# Nanobody substitutions against a Frigoribacterium LytR/CpsA/Psr domain

The target is a LytR/CpsA/Psr regulator C-terminal domain-containing protein from an unclassified Frigoribacterium.

Target sequence: MASTFGLSACSRDTFEERFASQLLIASDIGLDDSDSVAAVSGTGGGPTPTTLKYFLEGTDVGEEVAQGLTDAGFTADDSLNQVWEREKGGLHQLVVLTPYSSDESFAIERGTSDERYVASDDGIRVTIA

Starting nanobody, numbered sequentially along the chain: QVQLVESGGGLVQAGGSLRLSCAASGRTSDLLTMGWFRQAPGKEREFVAAILWTGGRTYYADSVKGRFTISRDNAKNTVYLQMNSLKPEDTAVYYCAADDGVWREGISYRVDYWGQGTQVTVSS

The two are predicted to dock like this:
């Protein structure tokens, strides 16, 4: 199950390991230092895979994120530069960029709440798998 | 908050083709991945194919590679599974599925949304 802290559902050890890896990816691409981040959402814990998402709003966020991905050794796999991949430490790592518009809304916590992030500007949803 | 409706199942002879459709409605902006799972009688539900809502990246189970093609019509919030060269072992209930993440390896899936399923029967 999803939660605000990503602690619901399967094994705490499995969730903590996956979440720690996702946070390292976010750090590698510069998201933990970005002033453009408007919201962060983690999907629930437990044995099911979780997904870490960052919502960036602002004029040049697409370029900011692409530069961070490039500097961290990711390469874009598609013509729209939306699916980015890296091989590191024996792991295949994936980051997906999804543009969104002002006033779109997104779940902050998977499956447990009506609380949603509502975009105040156009932006990019960064999904770290 | 998301509803998935499958269609296109039926009875077909071995070697034939079918196309499944799955229309998504509701809060579809939360989704990142849609795809298909199947369940034959007495077996566990297994992954078939997935497509990313963004970027169009596709994934397939080894058993269907080269025979099945997943695609998406963004304007209709609909995914399709084109199934060619069907075999009796493809007989199953096919379920549309959707989630806000990327599906990796079949160890532990938690899939947020499921359709009701559509029967595909392949006769020899």
């Amino acid at each position: 199950m999803a939660s605000t802290f990503g602690l619901s559902a399967c094994s705490r050890d499995t969730f903590e390991e996956r979440f720690a890896s996702q946070l390292l990816i976010a750090s590698d691409i510069g998201l933990d230092d970005s002033d453009s981040v408007a919201a962060v959402s983690g999907t629930g814990g437990g044995p099911t895979p979780t997904t870490l998402k960052y919502f960036l709003e602002g004029t040049d966020v697409g370029e900011e994120v692409a530069q961070g991905l490039t500097d961290a050794g990711f390469t874009a796999d598609d013509s729209l530069n939306q699916v980015w991949e890296r091989e590191k430490g024996g792991l295949h790592q994936l980051v997906v960029l999804t543009p969104y518009s002002s006033d779109e809304s997104f779940a902050i916590e998977r499956g447990t709440s009506d609380e949603r992030y509502v975009a105040s500007d156009d932006g990019i949803r960064v999904t770290i798998a | 908050q998301v509803q998935l409706v499958e269609s296109g199942g039926g009875l077909v002879q071995a070697g034939g083709s079918l196309r499944l459709s799955c229309a998504a409605s509701g809060r579809t902006s939360d989704l990142l991945t849609m795809g298909w799972f199947r369940q034959a009688p007495g077996k566990e539900r297994e992954f078939v194919a997935a497509i990313l809502w963004t970027g169009g990246r596709t994934y397939y189970a080894d058993s269907v590679k080269g025979r099945f093609t997943i695609s998406r019509d963004n304007a209709k919030n609909t995914v399709y599974l084109q199934m060619n060269s069907l075999k009796p072992e493809d007989t199953a209930v096919y379920y549309c599925a959707a989630d806000d993440g990327v599906w990796r390896e079949g160890i532990s899936y938690r899939v947020d949304y499921w359709g009701q399923g559509t029967q595909v029967t392949v006769s020899s």

All structures and outcomes here are computed predictions, not measurements, and real binding may differ.

## CDR1, CDR2 and the first CDR3 positions

Step 1 changes the binder's arginine 27 to glutamine and threonine 54 to valine. Next to the starting design, this variant is predicted to bind better. In CDR1, Arg27 sits against target Arg116, and Gln27 replaces that like-charge pairing with a hydrogen bond, plausibly relieving repulsion. In CDR2, Val54 still packs on target Gln82 but gives up threonine's contacts with Val96 and Thr98. Neither substitution is tested alone, and both enter the template, the best design so far.

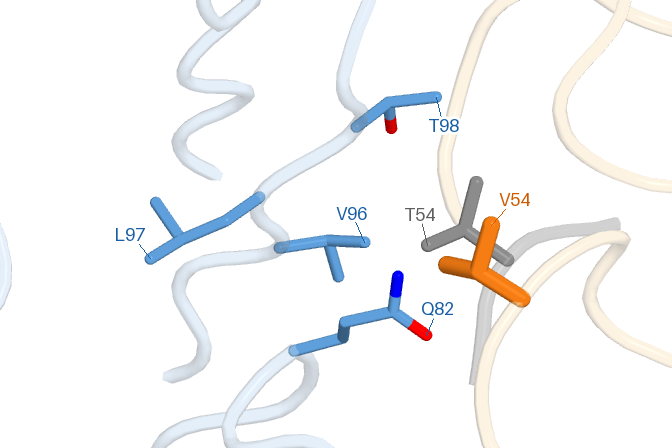
Threonine 54 to valine near target Gln82, Val96 and Thr98, with the old side chain gray, the new one orange and target residues blue. Each close-up shows one of several predicted models, with close polar atoms joined by dashes; the discussion ignores those that don't recur across predictions.

Step 2 carries aspartate 30 to histidine and serine 108 to glycine, and is expected to underperform the template in binding. Asp30 forms a salt bridge with target Arg116 and a hydrogen bond to the Ala107 backbone. His30 trades these for contacts with target Ser105 and Phe106, while Gly108 in CDR3 only grazes the target. The pose shifts and binder Gln27 also leaves Arg116, so the missing acid is a likely cause. The template stays.

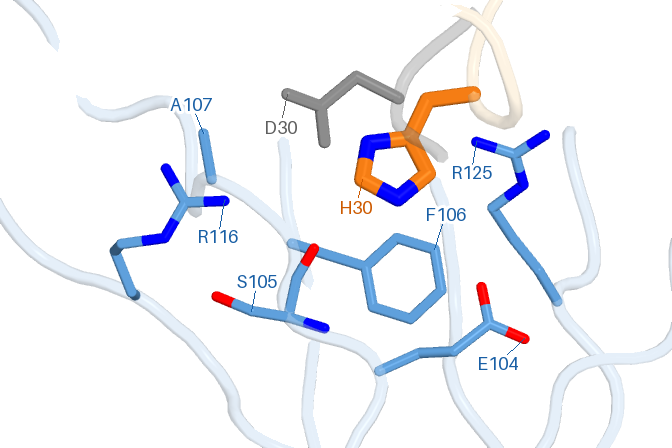
Aspartate 30 to histidine beside target Ser105, Phe106, Ala107 and Arg116.

In step 3, following valine 54 to isoleucine and serine 108 to arginine, predicted binding is weaker. The longer Ile54 adds packing on target Thr98, and neither residue at 108 makes steady contact. Binder Ser29 slips off target Phe106, but the contacts offer no clear explanation. Both substitutions are dropped.

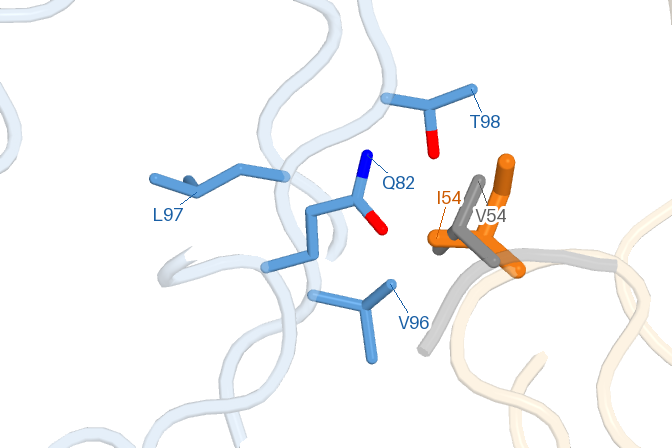
Valine 54 to isoleucine near target Gln82 and Thr98.

Step 4, aspartate 30 to methionine with leucine 31 to isoleucine, is modelled to engage the target less strongly than the template. Uncharged Met30 loses aspartate's bonds to target Ala107, Arg116 and Arg125, and Ile31 loses leucine's faint contact with Arg125. The pose shifts with the same gains and losses elsewhere as in step 2, again pointing to Asp30 as an anchor. The template is unchanged.

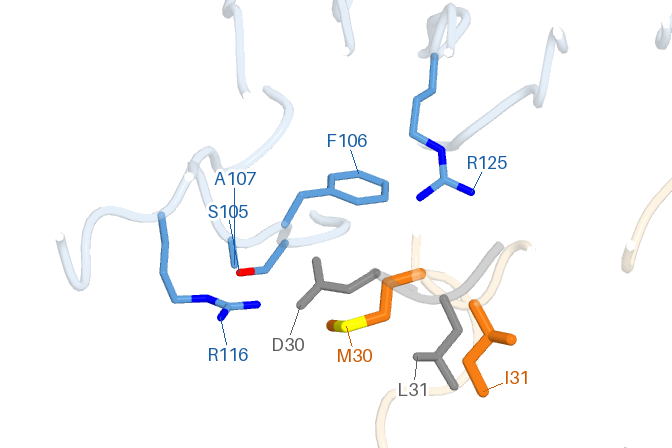
Aspartate 30 to methionine and leucine 31 to isoleucine near target Ala107, Arg116 and Arg125.

Step 5 changes aspartate 30 to serine and leucine 52 to valine. Against the template, predicted binding is far worse. The model cannot place this binder reliably, so there are no new contacts to interpret. The acid at 30 is gone again, although shortening Leu52, which brushes target Val83 and Val96, may contribute. Neither is kept.

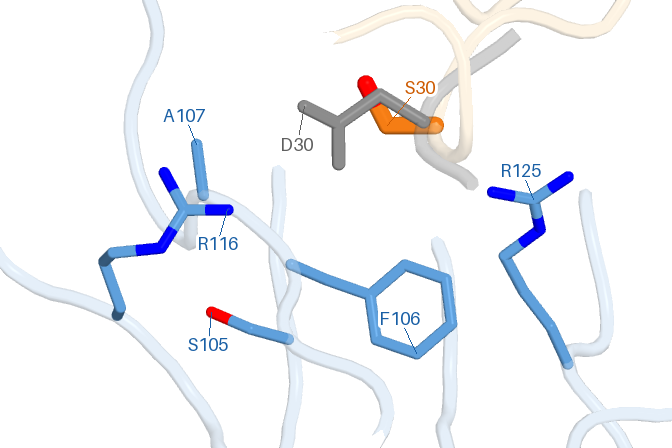
Aspartate 30 to serine near target Ala107, Arg116 and Arg125.

Step 6 brings valine 54 to leucine and arginine 104 to lysine, and falls far short of the template in predicted binding. Leu54 packs on target Gln82 and Thr98. In CDR3, Arg104 hydrogen-bonds to the target's His92 backbone and packs on Leu94, whereas Lys104 only skims His92, and the pose shifts. Lysine keeps the charge, so arginine's reach and flat hydrogen-bonding group may be what matters, though leucine could share the blame. The template stays.

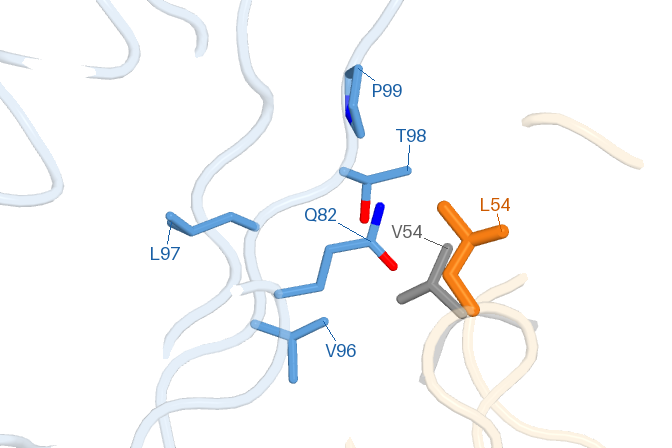
Valine 54 to leucine near target Gln82 and Thr98.

## The target's Lys53–Arg125 patch and N-terminal region

In step 7, following leucine 32 to glutamate and isoleucine 107 to phenylalanine, the binder is expected to bind more strongly. Leu32 packs on target Val96 and Thr127, but the surroundings are basic: Glu32 forms salt bridges with target Lys53 and Arg125 and hydrogen-bonds to Thr127. In CDR3, Ile107 has no steady partner, while Phe107 packs on target Asp13 and Arg18 and pairs backbones with Leu7. The pose shifts, and binder Asp100 loses its own bridge to Lys53. Either substitution could drive the gain, and both join the template.

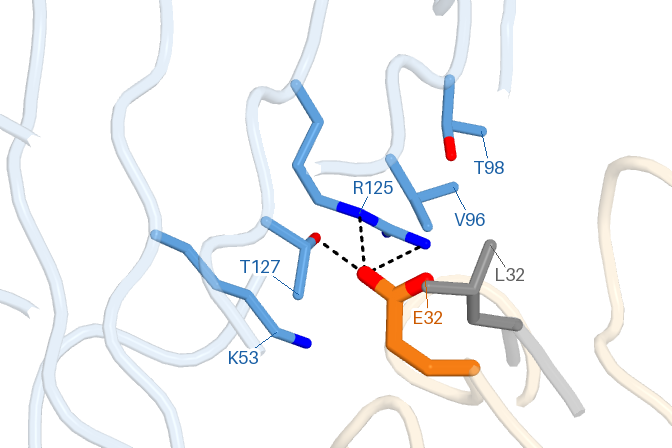
Leucine 32 to glutamate among target Lys53, Val96, Arg125 and Thr127.

Step 8, glutamate 32 to aspartate with arginine 110 to tryptophan, is predicted to engage the target less strongly than the template. Asp32 keeps both salt bridges but loses the packing on target Lys53 and Thr127 and the hydrogen bond to Thr127, presumably because it is shorter. Trp110 retains arginine's packing on target Thr4, Gly45 and Gly46, exchanging Phe15 for Ser3 and Pro47. The two effects cannot be separated, and both substitutions are discarded.

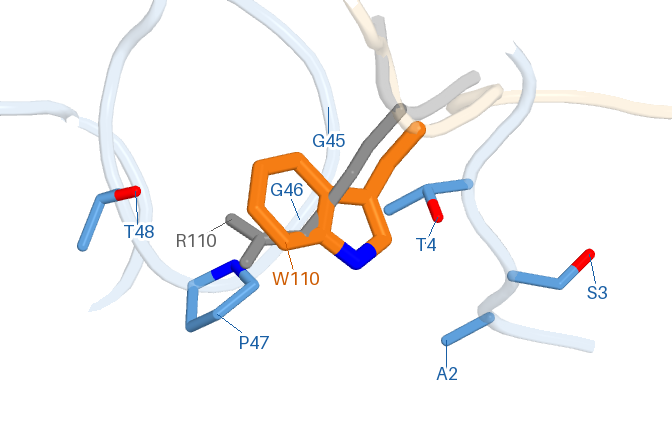
Arginine 110 to tryptophan near target Ser3, Thr4, Gly45, Gly46 and Pro47.

Step 9 changes valine 54 to isoleucine and arginine 110 to glutamine. Next to the template, predicted binding is about equal. Ile54 touches the same target residues that valine now does: Gln82, Val96 and Thr98. Gln110 loses target Phe15 but hydrogen-bonds to Thr4, suggesting that binder position 110 needs no positive charge. The template is retained.

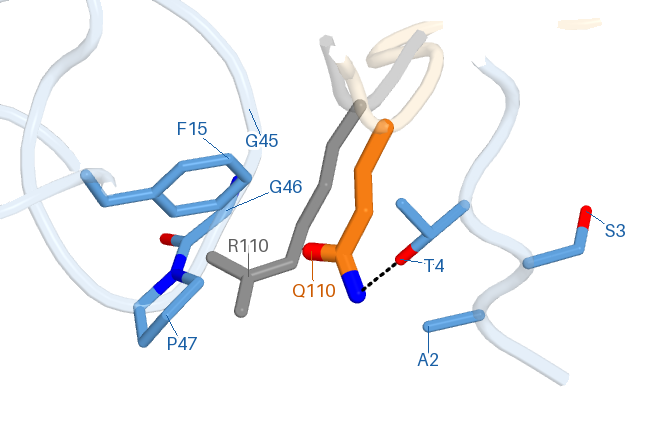
Arginine 110 to glutamine near target Thr4, Phe15, Gly45 and Gly46.

## The CDR1 and CDR2 edges

Step 10 carries glutamine 27 to methionine alone and roughly matches the template in modelled binding. Gln27 by now only grazes target Arg116, and Met27 packs against it. Two CDR3 hydrogen bonds disappear elsewhere. Either neutral side chain seems acceptable beside this arginine, and glutamine stays.

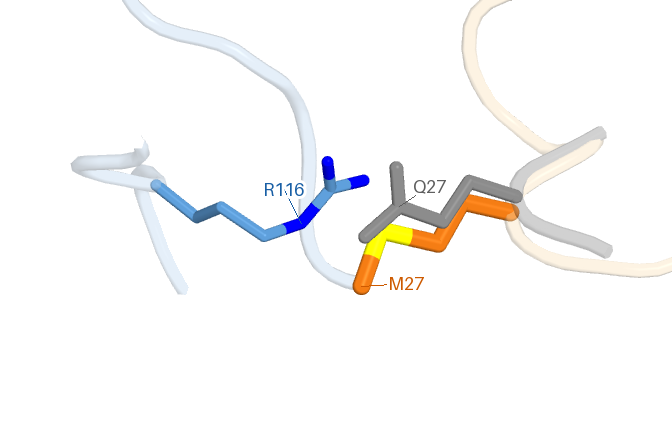
Glutamine 27 to methionine beside target Arg116.

In step 11, following leucine 31 to phenylalanine and arginine 57 to methionine, predicted binding is about as strong as before. Position 31 bonds to target Arg125 through its backbone, which phenylalanine preserves. Met57 forfeits arginine's salt bridges with target Asp77 and Glu85. As the pose shifts, binder Asp100 gains a bridge to target Arg110, which may compensate, or the original bridges may contribute little. Neither substitution is kept.

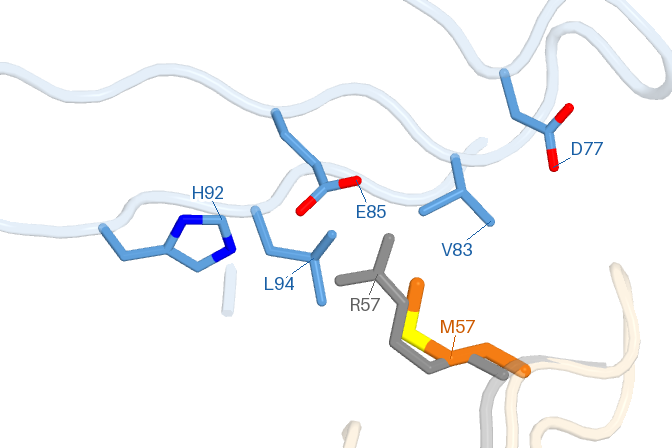
Arginine 57 to methionine near target Asp77, Val83 and Glu85.

## The CDR3 loop and position 54

Step 12, glycine 101 to arginine, is expected to engage the target more strongly than the template. Gly101 only brushes target Thr51, whereas Arg101 packs on Thr48 and Thr51. Binder Phe107 and Tyr109 also settle onto target Pro49, though a few other contacts lapse. The added packing apparently outweighs placing a positive charge near target Arg110. This single substitution enters the template.

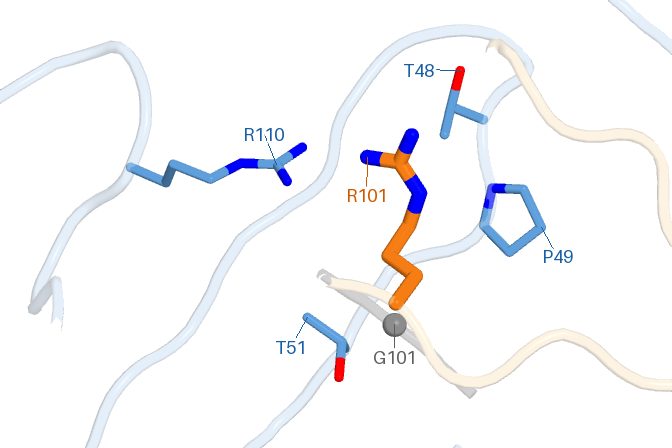
Glycine 101 to arginine near target Thr48, Pro49, Thr51 and Arg110.

Step 13 changes serine 108 to aspartate, and compared with the template it is predicted to bind about equally well. Both side chains make only glancing contacts. Asp108 approaches target Arg12 without forming a salt bridge, and binder Phe107 loses its backbone bond to target Leu7. Serine remains.

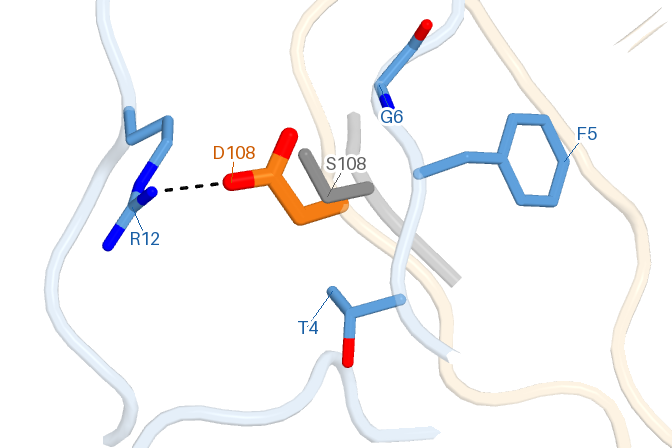
Serine 108 to aspartate near target Thr4 and Arg12.

Step 14 carries valine 54 to alanine and is level with the template in predicted binding. Alanine's lone methyl group still packs on target Gln82 and Thr98, so extra bulk seems unnecessary here. Valine stays.

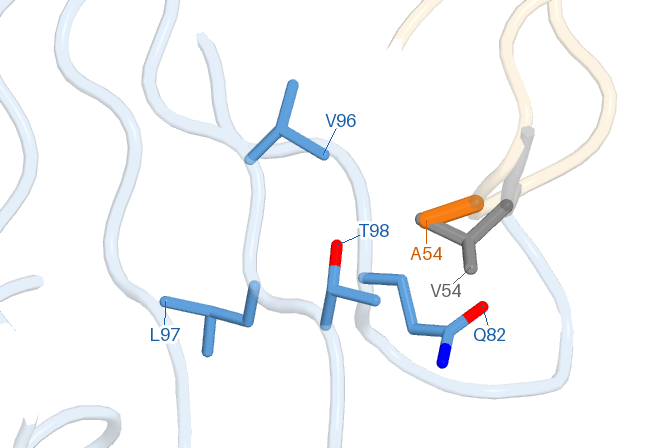
Valine 54 to alanine near target Gln82 and Thr98.

In step 15, following glycine 106 to serine, modelled binding is about unchanged. Gly106 makes backbone hydrogen bonds with target Leu7 and Ser11, while Ser106 has no steady contact. Binder Phe47, Tyr59 and Trp103 also lose packing on target Phe5 or Leu7. The contacts do not explain why this costs so little, and glycine is retained.

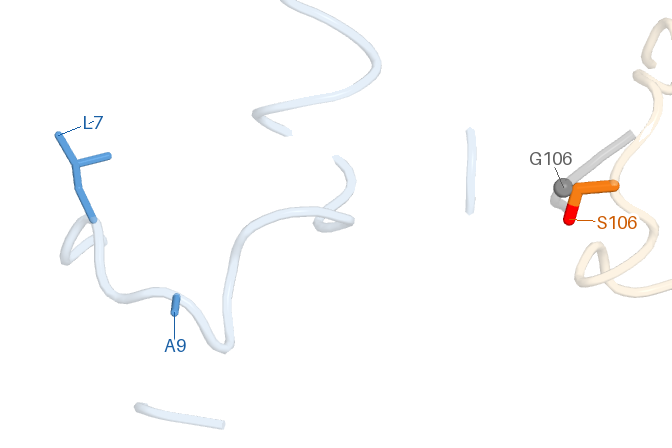
Glycine 106 to serine near target Leu7 and Ala9.

## The whole interface

The best design is the step 12 template, with Gln27, Glu32, Val54, Arg101 and Phe107. It is predicted to bind far better than the starting nanobody, with a confidently modelled interface.

Final sequence: QVQLVESGGGLVQAGGSLRLSCAASGQTSDLETMGWFRQAPGKEREFVAAILWVGGRTYYADSVKGRFTISRDNAKNTVYLQMNSLKPEDTAVYYCAADDRVWREGFSYRVDYWGQGTQVTVSS

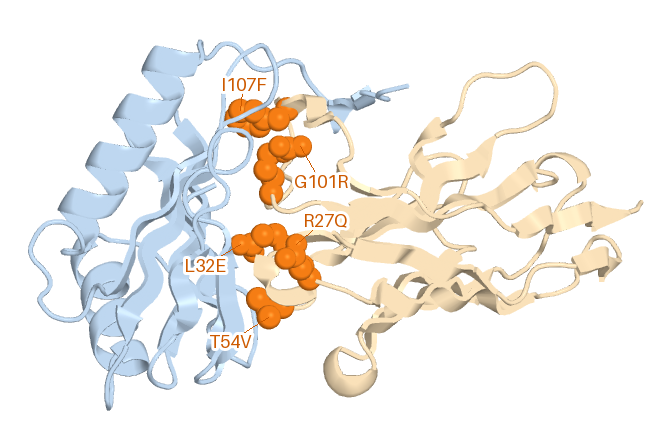
The final complex, with the target pale blue, the binder pale orange and side chains that differ from the start as orange spheres.

The predictions favor an acidic CDR1 facing the target's basic patch: Asp30 for target Arg116, and Glu32 for Lys53 and Arg125, with a neutral residue at binder position 27. Every variant lacking Asp30 fares worse, although each carries a second substitution.

In CDR3, they favor Arg101 packing on target Thr48 and Thr51, the one gain traced to a single substitution. They also support keeping Arg104 against the target's His92 backbone and aromatic Phe107 against Arg18 and Pro49. Binder Phe107, Tyr109 and Val111 pair backbones with the target's N-terminal stretch, whose Phe5 and Leu7 rest on binder aromatics, including framework Phe37 and Phe47.

Binder position 54 appears content with a small or beta-branched nonpolar side chain, and positions 31, 57, 106, 108 and 110 each show some tolerance. On the evidence of paired substitutions, the things to avoid are removing the acid at 30 and putting a positive charge at 27, along with the combinations Leu54 with Lys104, Ile54 with Arg108, and Asp32 with Trp110.